Side-chain substitutions in a minibinder for a Granulibacter protein

The target is a cytosolic protein from Granulibacter bethesdensis, or possibly one domain of it.

Target sequence: MHPFRTRPEMSTAPTLLHIISPEDWQNALKEGCYAPPGLEREGFIHLCTPEQLSFVLRLHYPDQDGLLLLSLSADDLSALLRWEVSEPDQPPFPHLYGALRTDHVLSIRPVTPQDRV

Starting binder sequence: NNQKAMEKIIEAMLQILMDILVILMRMLRKLNKSEDEESEEEREEKKRLVRAGRQFTMEMIMILMEMLQELSQ

Modelled complex:
Amino acid sequence: MHPFRTRPEMSTAPTLLHIISPEDWQNALKEGCYAPPGLEREGFIHLCTPEQLSFVLRLHYPDQDGLLLLSLSADDLSALLRWEVSEPDQPPFPHLYGALRTDHVLSIRPVTPQDRV
Amino acid sequence: NNQKAMEKIIEAMLQILMDILVILMRMLRKLNKSEDEESEEEREEKKRLVRAGRQFTMEMIMILMEMLQELSQ
Repeated sequence: MHPFRTRPEMSTAPTLLHIISPEDWQNALKEGCYAPPGLEREGFIHLCTPEQLSFVLRLHYPDQDGLLLLSLSADDLSALLRWEVSEPDQPPFPHLYGALRTDHVLSIRPVTPQDRV
Repeated sequence: NNQKAMEKIIEAMLQILMDILVILMRMLRKLNKSEDEESEEEREEKKRLVRAGRQFTMEMIMILMEMLQELSQ
């Protein structure tokens, strides 16, 4: 894709990811949004880039199977998105300062063993 | 062996269901954003049908993910 004066991020914009349990996702679909307890406690939802996914899985989900991976567009989230350093020696992580609307989810798939490598 | 074959079948079914879920979510997004169309009753009935399909699709995904997890243990 050649660089563009228009919105290069429209179709090839950075993909952001969120790891969620199937039960939490099913509840989020029923509610229309996802607001985990950490949102109330911390003020934001943790997201990551594709390059950060394996790090997040190894650090925070080392022995959990049965997880879903949500793909999101940074453009759709931009008004609530902040990039903040939260782990030493790691690039900033995307934090979403608000509930995640389910209609902003671009795609969903299971987390796989390949994701952890 | 038969366990590996079953896992591949379940993974294929999961991919299909995930694609369907995305389609249903897009349909609901369009229905929620629609300008005032003529028949609000028709739009609400379509929303109801799409939500039911989404719920069923998610239930199938959860069952298959549980089966895949059990097979991989």

All structures here are computed, and every outcome rests on a prediction about the interface rather than on a measured affinity.

The first round changes the binder's Leu21 to Met and Arg29 to Asp, both in its first helix. The starting design, which serves as the baseline, has no reliably modelled position on the target, so neither residue has known partners. The result is a predicted loss. The variant cannot be placed either, leaving no contacts to explain it.

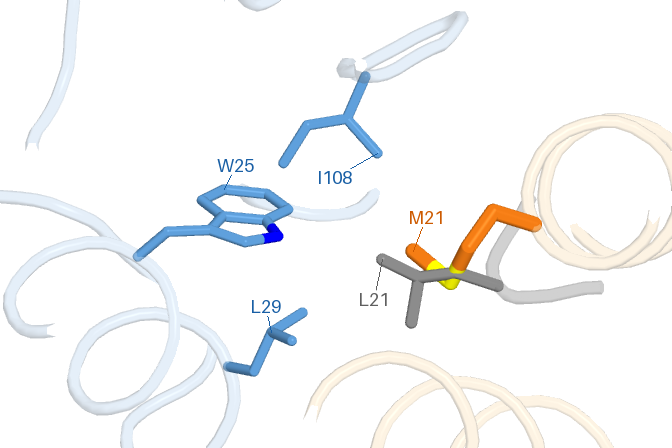
Leu21 to Met near target Trp25, Leu29 and Ile108, with the old side chain in gray, the new one in orange and target residues in blue. Here and below, any dashes link polar atoms that lie close in one sampled model; the description keeps to bonds found in a majority of the models.

Round two changes Leu14 to Val and Met18 to Val in the same helix, again with no known contacts. This variant is predicted to bind more weakly, and its placement stays uncertain. Valine is shorter than either residue and less suited to a helix, which may contribute.

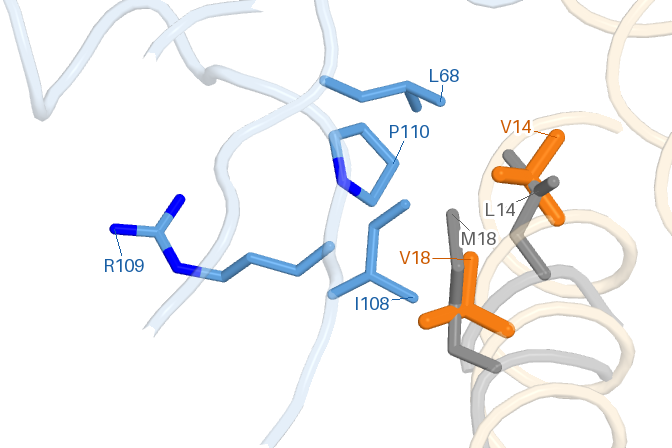
Met18 to Val and Leu14 to Val, with target Leu68, Ile108, Arg109 and Pro110.

In round three, the binder's Leu14 goes to Ala and Leu21 to Ile, neither having an established partner. A predicted loss follows. Alanine removes nonpolar surface and isoleucine rearranges it, but without a dependable complex the cause is unknown.

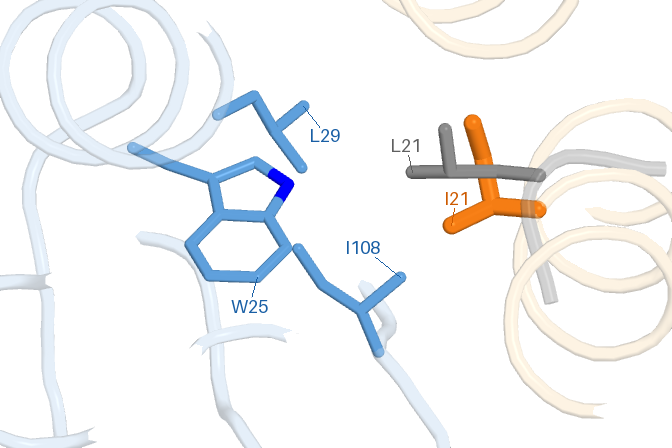
Leu21 to Ile beside target Trp25, Leu29 and Ile108.

Round four pairs Leu14 to Ile with Gln69 to Asn, the latter in the binder's second helix. Neither has assignable contacts. Predicted binding is essentially unchanged. Both substitutions preserve the chemical character of the side chain, and the binding mode remains unresolved.

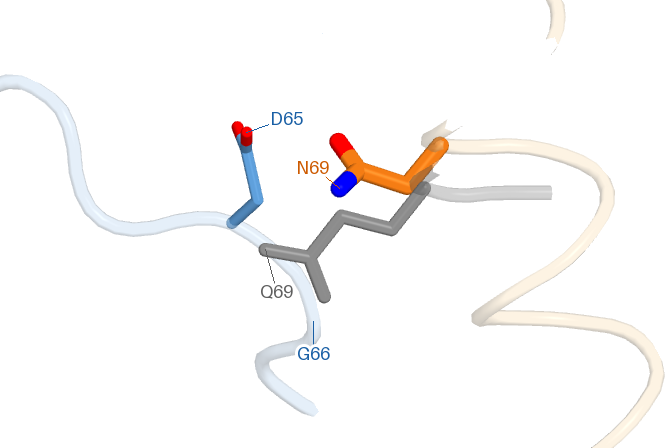
Gln69 to Asn near target Asp65 and Gly66.

Round five changes Met18 to Gln and Val22 to Tyr, two nonpolar binder residues without known partners. The pair gives a predicted loss. It adds a polar amide and a bulky ring, but no trustworthy structure shows whether either interferes.

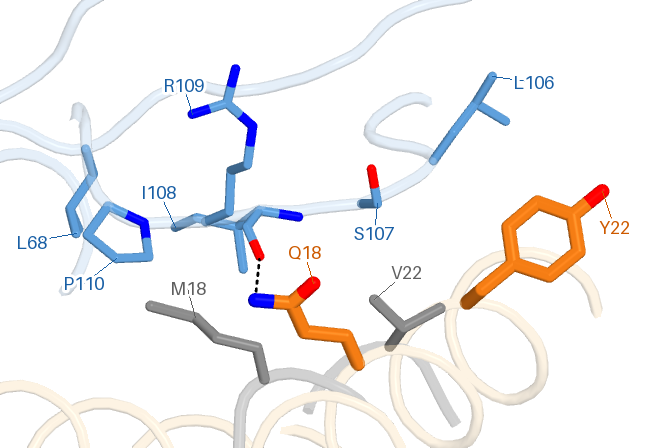
Met18 to Gln and Val22 to Tyr, with target Leu68 and the stretch from Leu106 to Pro110.

Round six changes Met25 to Ile and Gln55 to Val, one in each binder helix and both without defined contacts. The predicted gain is large, and the variant becomes the baseline. The binder now takes up a well-defined position, with Ile25 against target Trp25 and Asp103, and Val55 against target Lys30. Compact, branched side chains may fit here with less loss of freedom than long, flexible ones, and valine can lie along the hydrocarbon stem of a lysine. Their separate contributions are unknown.

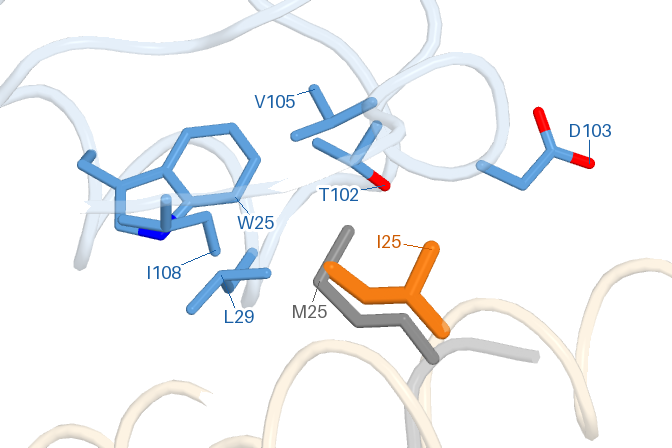
Met25 to Ile among target Trp25, Leu29, Thr102, Asp103, Val105 and Ile108.

Round seven changes Leu21 to Ile and Ile25 to Val. The binder's Leu21 rests on target Leu29 and Ile108, and Ile25 on target Trp25 and Asp103. The variant is predicted to bind much more weakly. Ile21 keeps the old partners and adds Trp25, while Val25 retains only Asp103. Elsewhere, binder Met18 reaches target Leu68, but binder Arg29 loses its salt bridge to target Asp76 and binder Arg54 its hydrogen bond to target Thr102. Small changes in shape may have shifted the binder enough to break these more distant links.

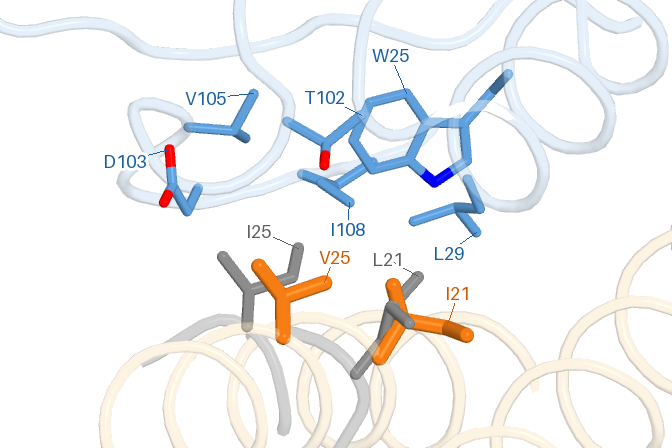
Ile25 to Val and Leu21 to Ile, with target Trp25, Leu29, Asp103 and Ile108.

In round eight, Val22 goes to Ala and Met58 to Leu. The binder's Val22 touches target Ser107 and Ile108, while Met58 lies across Pro22, Trp25, Gln26 and Leu29 of a target helix. A large predicted loss results, and the complex is no longer well defined. Alanine may leave a gap, or branched leucine may fail to follow the surface as methionine does.

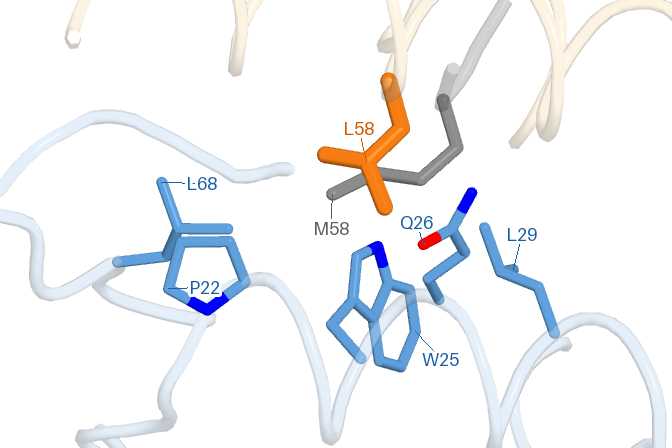
Met58 to Leu against target Pro22, Trp25, Gln26 and Leu29.

Round nine changes Met18 to Lys and Arg29 to Val. Binder Met18 contacts target Ile108 and Pro110, and Arg29 pairs with target Asp76 while leaning on Asp103. Predicted binding falls sharply, with no reliable placement left. The substitutions put a charge by a nonpolar patch and remove one from an acidic patch, and either could be costly.

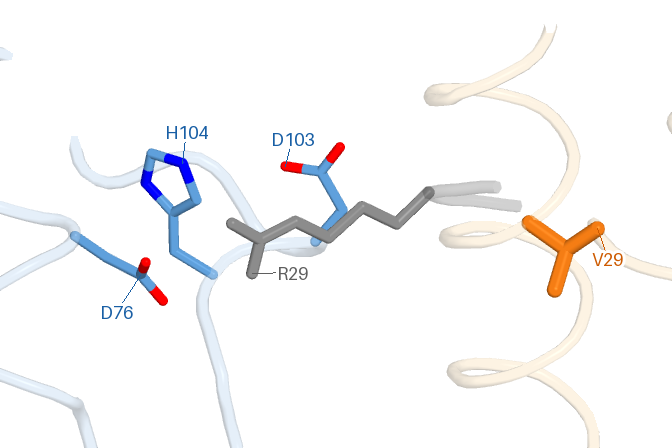
Arg29 to Val, laid onto the earlier design's pose, with target Asp76, Asp103 and His104.

Round ten changes Glu59 to Lys and Met62 to Phe in the binder's second helix. Glu59 only grazes target Gln26, whereas Met62 covers target Pro22, Glu23 and Gln26. The predicted loss is large, and the binder's position becomes uncertain. A rigid ring may fit this surface poorly, though the charge reversal could also be responsible.

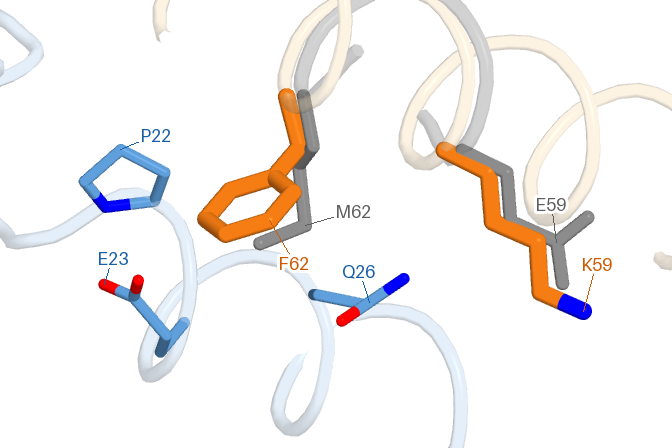
Met62 to Phe and Glu59 to Lys, laid onto the earlier design's pose, with target Pro22, Glu23 and Gln26.

Round eleven combines Ile25 to Leu, at the contact with target Trp25 and Asp103, and Arg29 to Tyr, at the salt bridge with target Asp76. Much weaker binding is predicted, and no dependable complex emerges. Tyrosine cannot supply arginine's charge, and leucine branches farther from the backbone than isoleucine, so both charge pairing and fit may suffer.

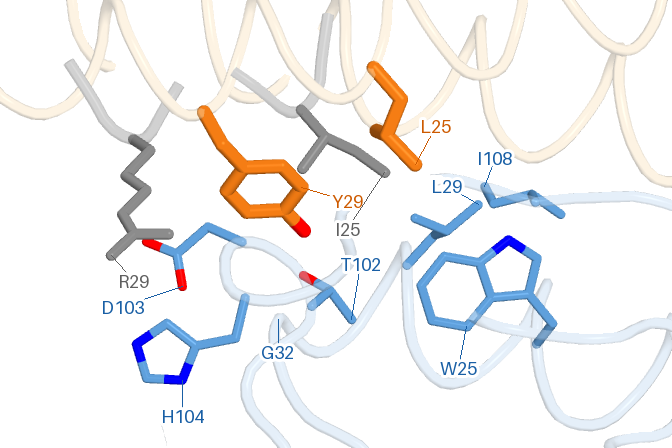
Arg29 to Tyr and Ile25 to Leu, laid onto the earlier design's pose, with target Trp25, Leu29, Asp103 and His104.

Round twelve changes Glu59 to Tyr and Met62 to Ile. In the baseline, the former brushes target Gln26 and the latter sits on target Pro22, Glu23 and Gln26. This brings a large predicted loss and an unresolved binding mode. Together with round ten, it suggests that position 62 prefers a flexible, unbranched chain, although both variants also lack Glu59.

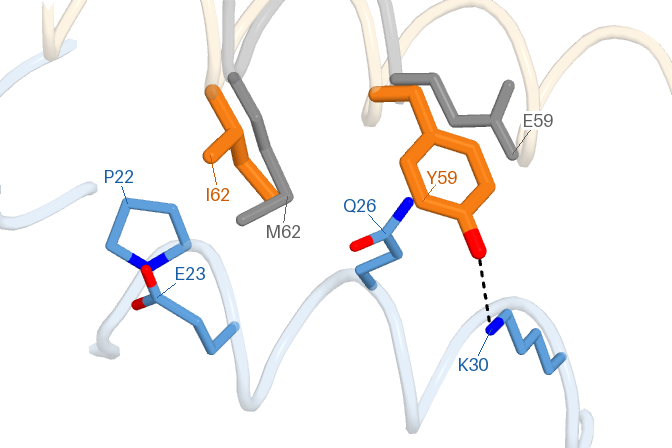
Met62 to Ile and Glu59 to Tyr, with target Pro22, Glu23, Gln26 and Lys30.

Round thirteen changes Met18 to Leu and Met58 to Leu. These binder methionines meet, respectively, target Ile108 and Pro110 and the target helix around Trp25. The variant is predicted to bind far more weakly and cannot be placed with confidence. Both sites remain nonpolar, which points to shape or reach as the cause. Leu58 is shared with round eight, but is never tested alone.

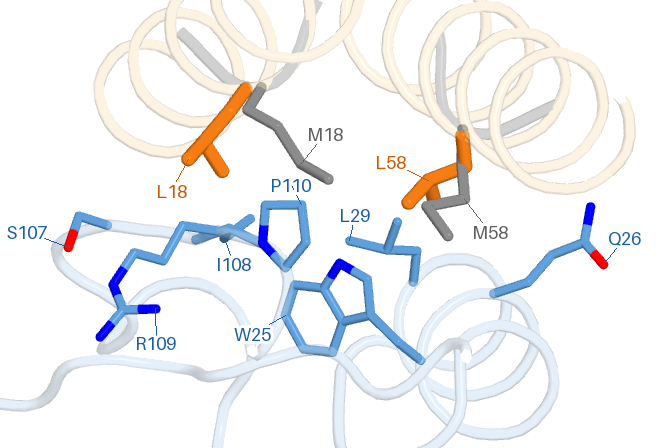
Met18 to Leu and Met58 to Leu, laid onto the earlier design's pose, with target Trp25, Leu29, Ile108 and Pro110.

In round fourteen, Met18 goes to Lys beside target Ile108 and Pro110, and Arg29 to Ile beside target Asp76 and Asp103. The outcome is a large predicted loss, without a settled complex. Isoleucine can no more form a salt bridge than valine could in round nine, and the lysine common to both variants may also be at fault.

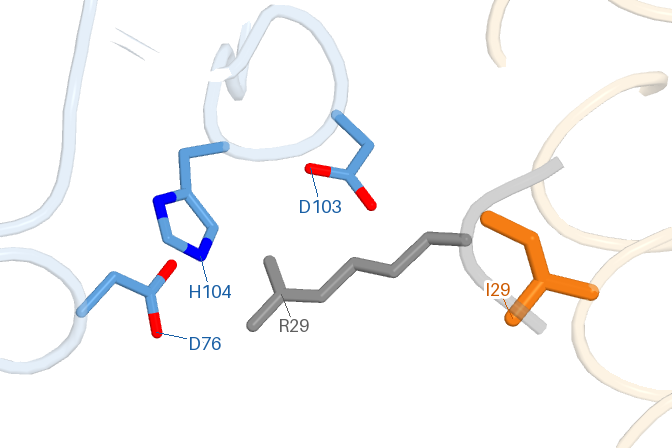
Arg29 to Ile, laid onto the earlier design's pose, with target Asp76, Asp103 and His104.

Round fifteen changes Val22 to Leu and Arg54 to Gln. Binder Val22 touches target Ser107 and Ile108. Arg54 lies on target Leu29 and hydrogen-bonds to its backbone and to target Thr102. The variant is predicted to bind more tightly and becomes the baseline. Leu22 keeps the same partners, while Gln54 stays on Leu29 but gives up both hydrogen bonds. Binder Val55 now touches target Leu29 and makes a backbone hydrogen bond with target Gln26, to which binder Glu59 also bonds. Leucine may fill its site better, or the shorter glutamine may let the second helix settle more favorably.

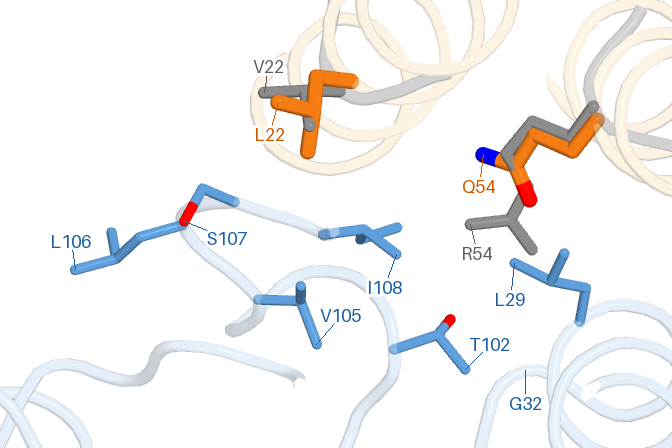
Val22 to Leu and Arg54 to Gln, with target Leu29, Thr102, Ser107 and Ile108.

Round sixteen changes Arg29 to Met and Arg51 to Lys. Binder Arg29 forms the salt bridge to target Asp76 and both rests on target Asp103 and hydrogen-bonds to its backbone. Arg51 lightly touches target Leu29, Lys30 and Gly32. A large predicted loss follows. Met29 keeps only the packing against Asp103, Lys51 has no lasting partner, and binder Val55 loses its hydrogen bond to target Gln26. Methionine mimics arginine's stem without its charged tip, so the missing polar interactions are a likely cause, though Lys51 may contribute.

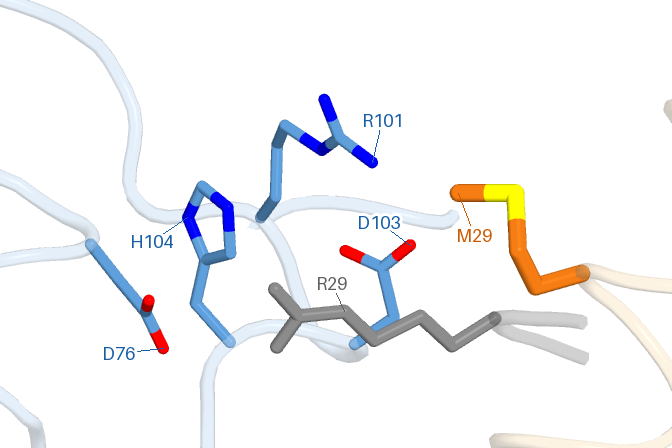
Arg29 to Met, with target Asp76, Arg101, Asp103 and His104.

Round seventeen changes Met18 to Phe and Leu28 to Met. Binder Met18 rests on target Ile108 and Pro110, while Leu28 has no consistent partner. The pair yields a predicted gain and is carried forward as the baseline. Phe18 keeps both contacts and adds target Leu68, whereas Met28 merely skims target Asp103. A broad ring spanning this nonpolar patch is a plausible explanation, although the two substitutions are not tested separately.

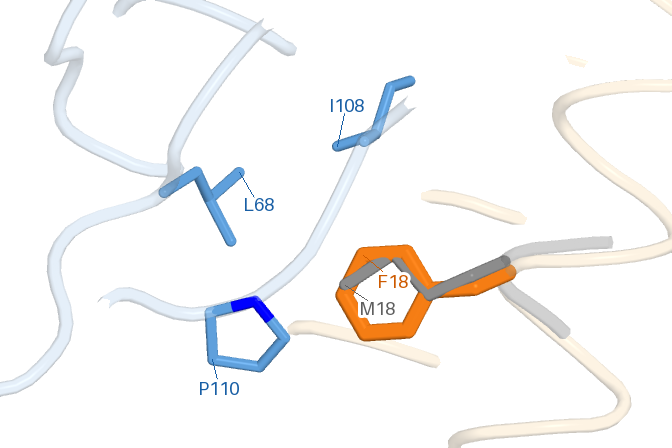
Met18 to Phe against target Leu68, Ile108 and Pro110.

Round eighteen changes Phe18 to His and Ile25 to Leu. Binder Phe18 spans target Leu68, Ile108 and Pro110, and Ile25 presses on target Asp103. The variant is predicted to bind much more weakly. His18 no longer reaches Leu68, and Leu25 makes only glancing contact with target Trp25, Leu29, Thr102, Val105 and Ile108. Binder Met58 picks up Leu68, but binder Glu59 loses its hydrogen bond to target Gln26. A smaller, more polar ring and a looser fit at position 25 could both contribute.

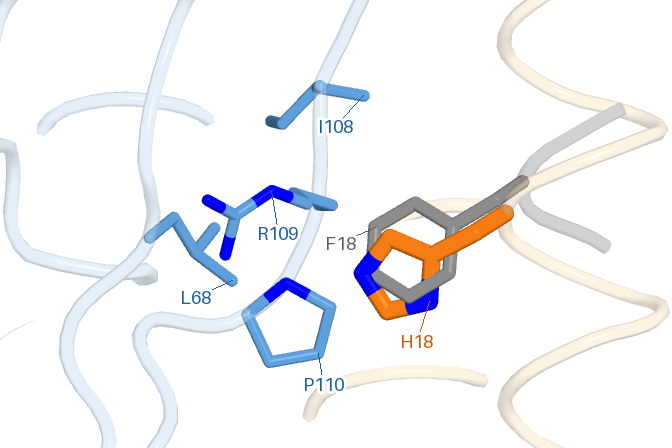
Phe18 to His, with target Leu68, Ile108, Arg109 and Pro110.

Round nineteen changes Arg29 to Leu and Asn32 to Arg. Binder Arg29 pairs with target Asp76 and lies against Asp103, to which binder Asn32 hydrogen-bonds. The predicted loss is large, and the binder no longer has a clear position. Supplying an arginine about one helical turn away apparently does not replace the original polar interactions.

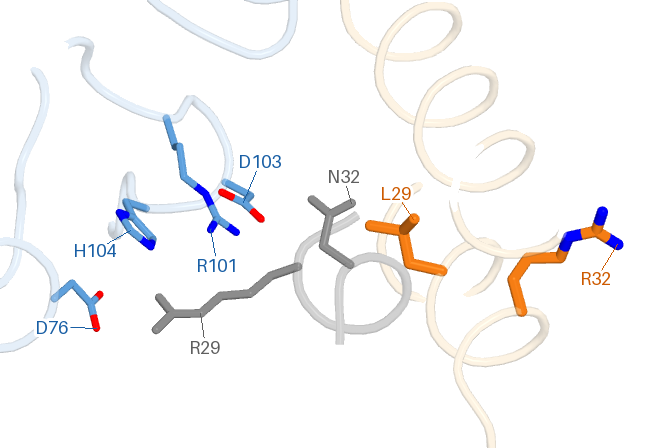
Arg29 to Leu and Asn32 to Arg, laid onto the earlier design's pose, with target Asp76, Arg101, Asp103 and His104.

The best design is that of round seventeen, which carries Phe18, Leu22, Ile25, Met28, Gln54 and Val55. It has a confidently modelled interface and is predicted to bind far more tightly than the starting design.

Final binder sequence: NNQKAMEKIIEAMLQILFDILLILIRMMRKLNKSEDEESEEEREEKKRLVRAGQVFTMEMIMILMEMLQELSQ

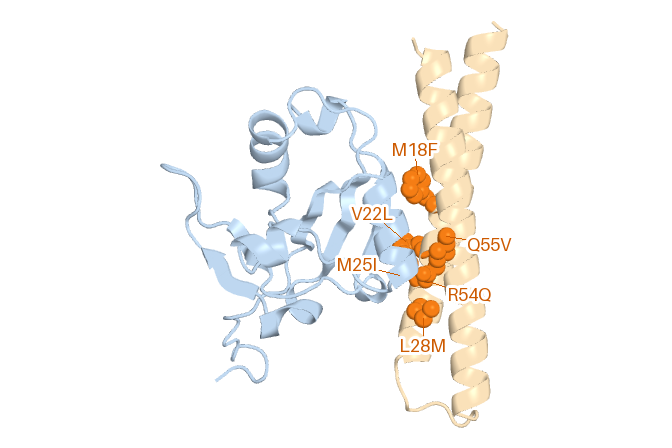
The whole final complex, with the target in pale blue, the binder in pale orange and side chains that differ from the start as orange spheres.

On the binder's first helix, the predictions favor a nonpolar face ending in polar anchors. Position 18 suits a large nonpolar ring over target Leu68, Ile108 and Pro110. Leucines at 21 and 22 meet target Ile108 and Ser107, and isoleucine at 25 fits against target Asp103. Arg29 supplies a long, positively charged side chain for target Asp76, with Asn32 hydrogen-bonding to Asp103.

On the second helix, they favor a compact Val55 against target Gln26, Leu29 and Lys30, and flexible methionines at 58 and 62 along the target helix that begins at Pro22. Binder Met65 extends this surface to target Gly66 and Leu68, while binder Arg51, Gln54 and Glu59 engage target Lys30, Leu29 and Gln26, respectively.

The predictions disfavor removing the positive charge at binder position 29, placing polar or charged groups at 18, shortening 22, shortening or reshaping 25, and exchanging the methionines at 58 and 62 for branched or aromatic residues. Because every round changes two residues, these preferences are inferences from pairs, best supported where the same pattern recurs with different partners.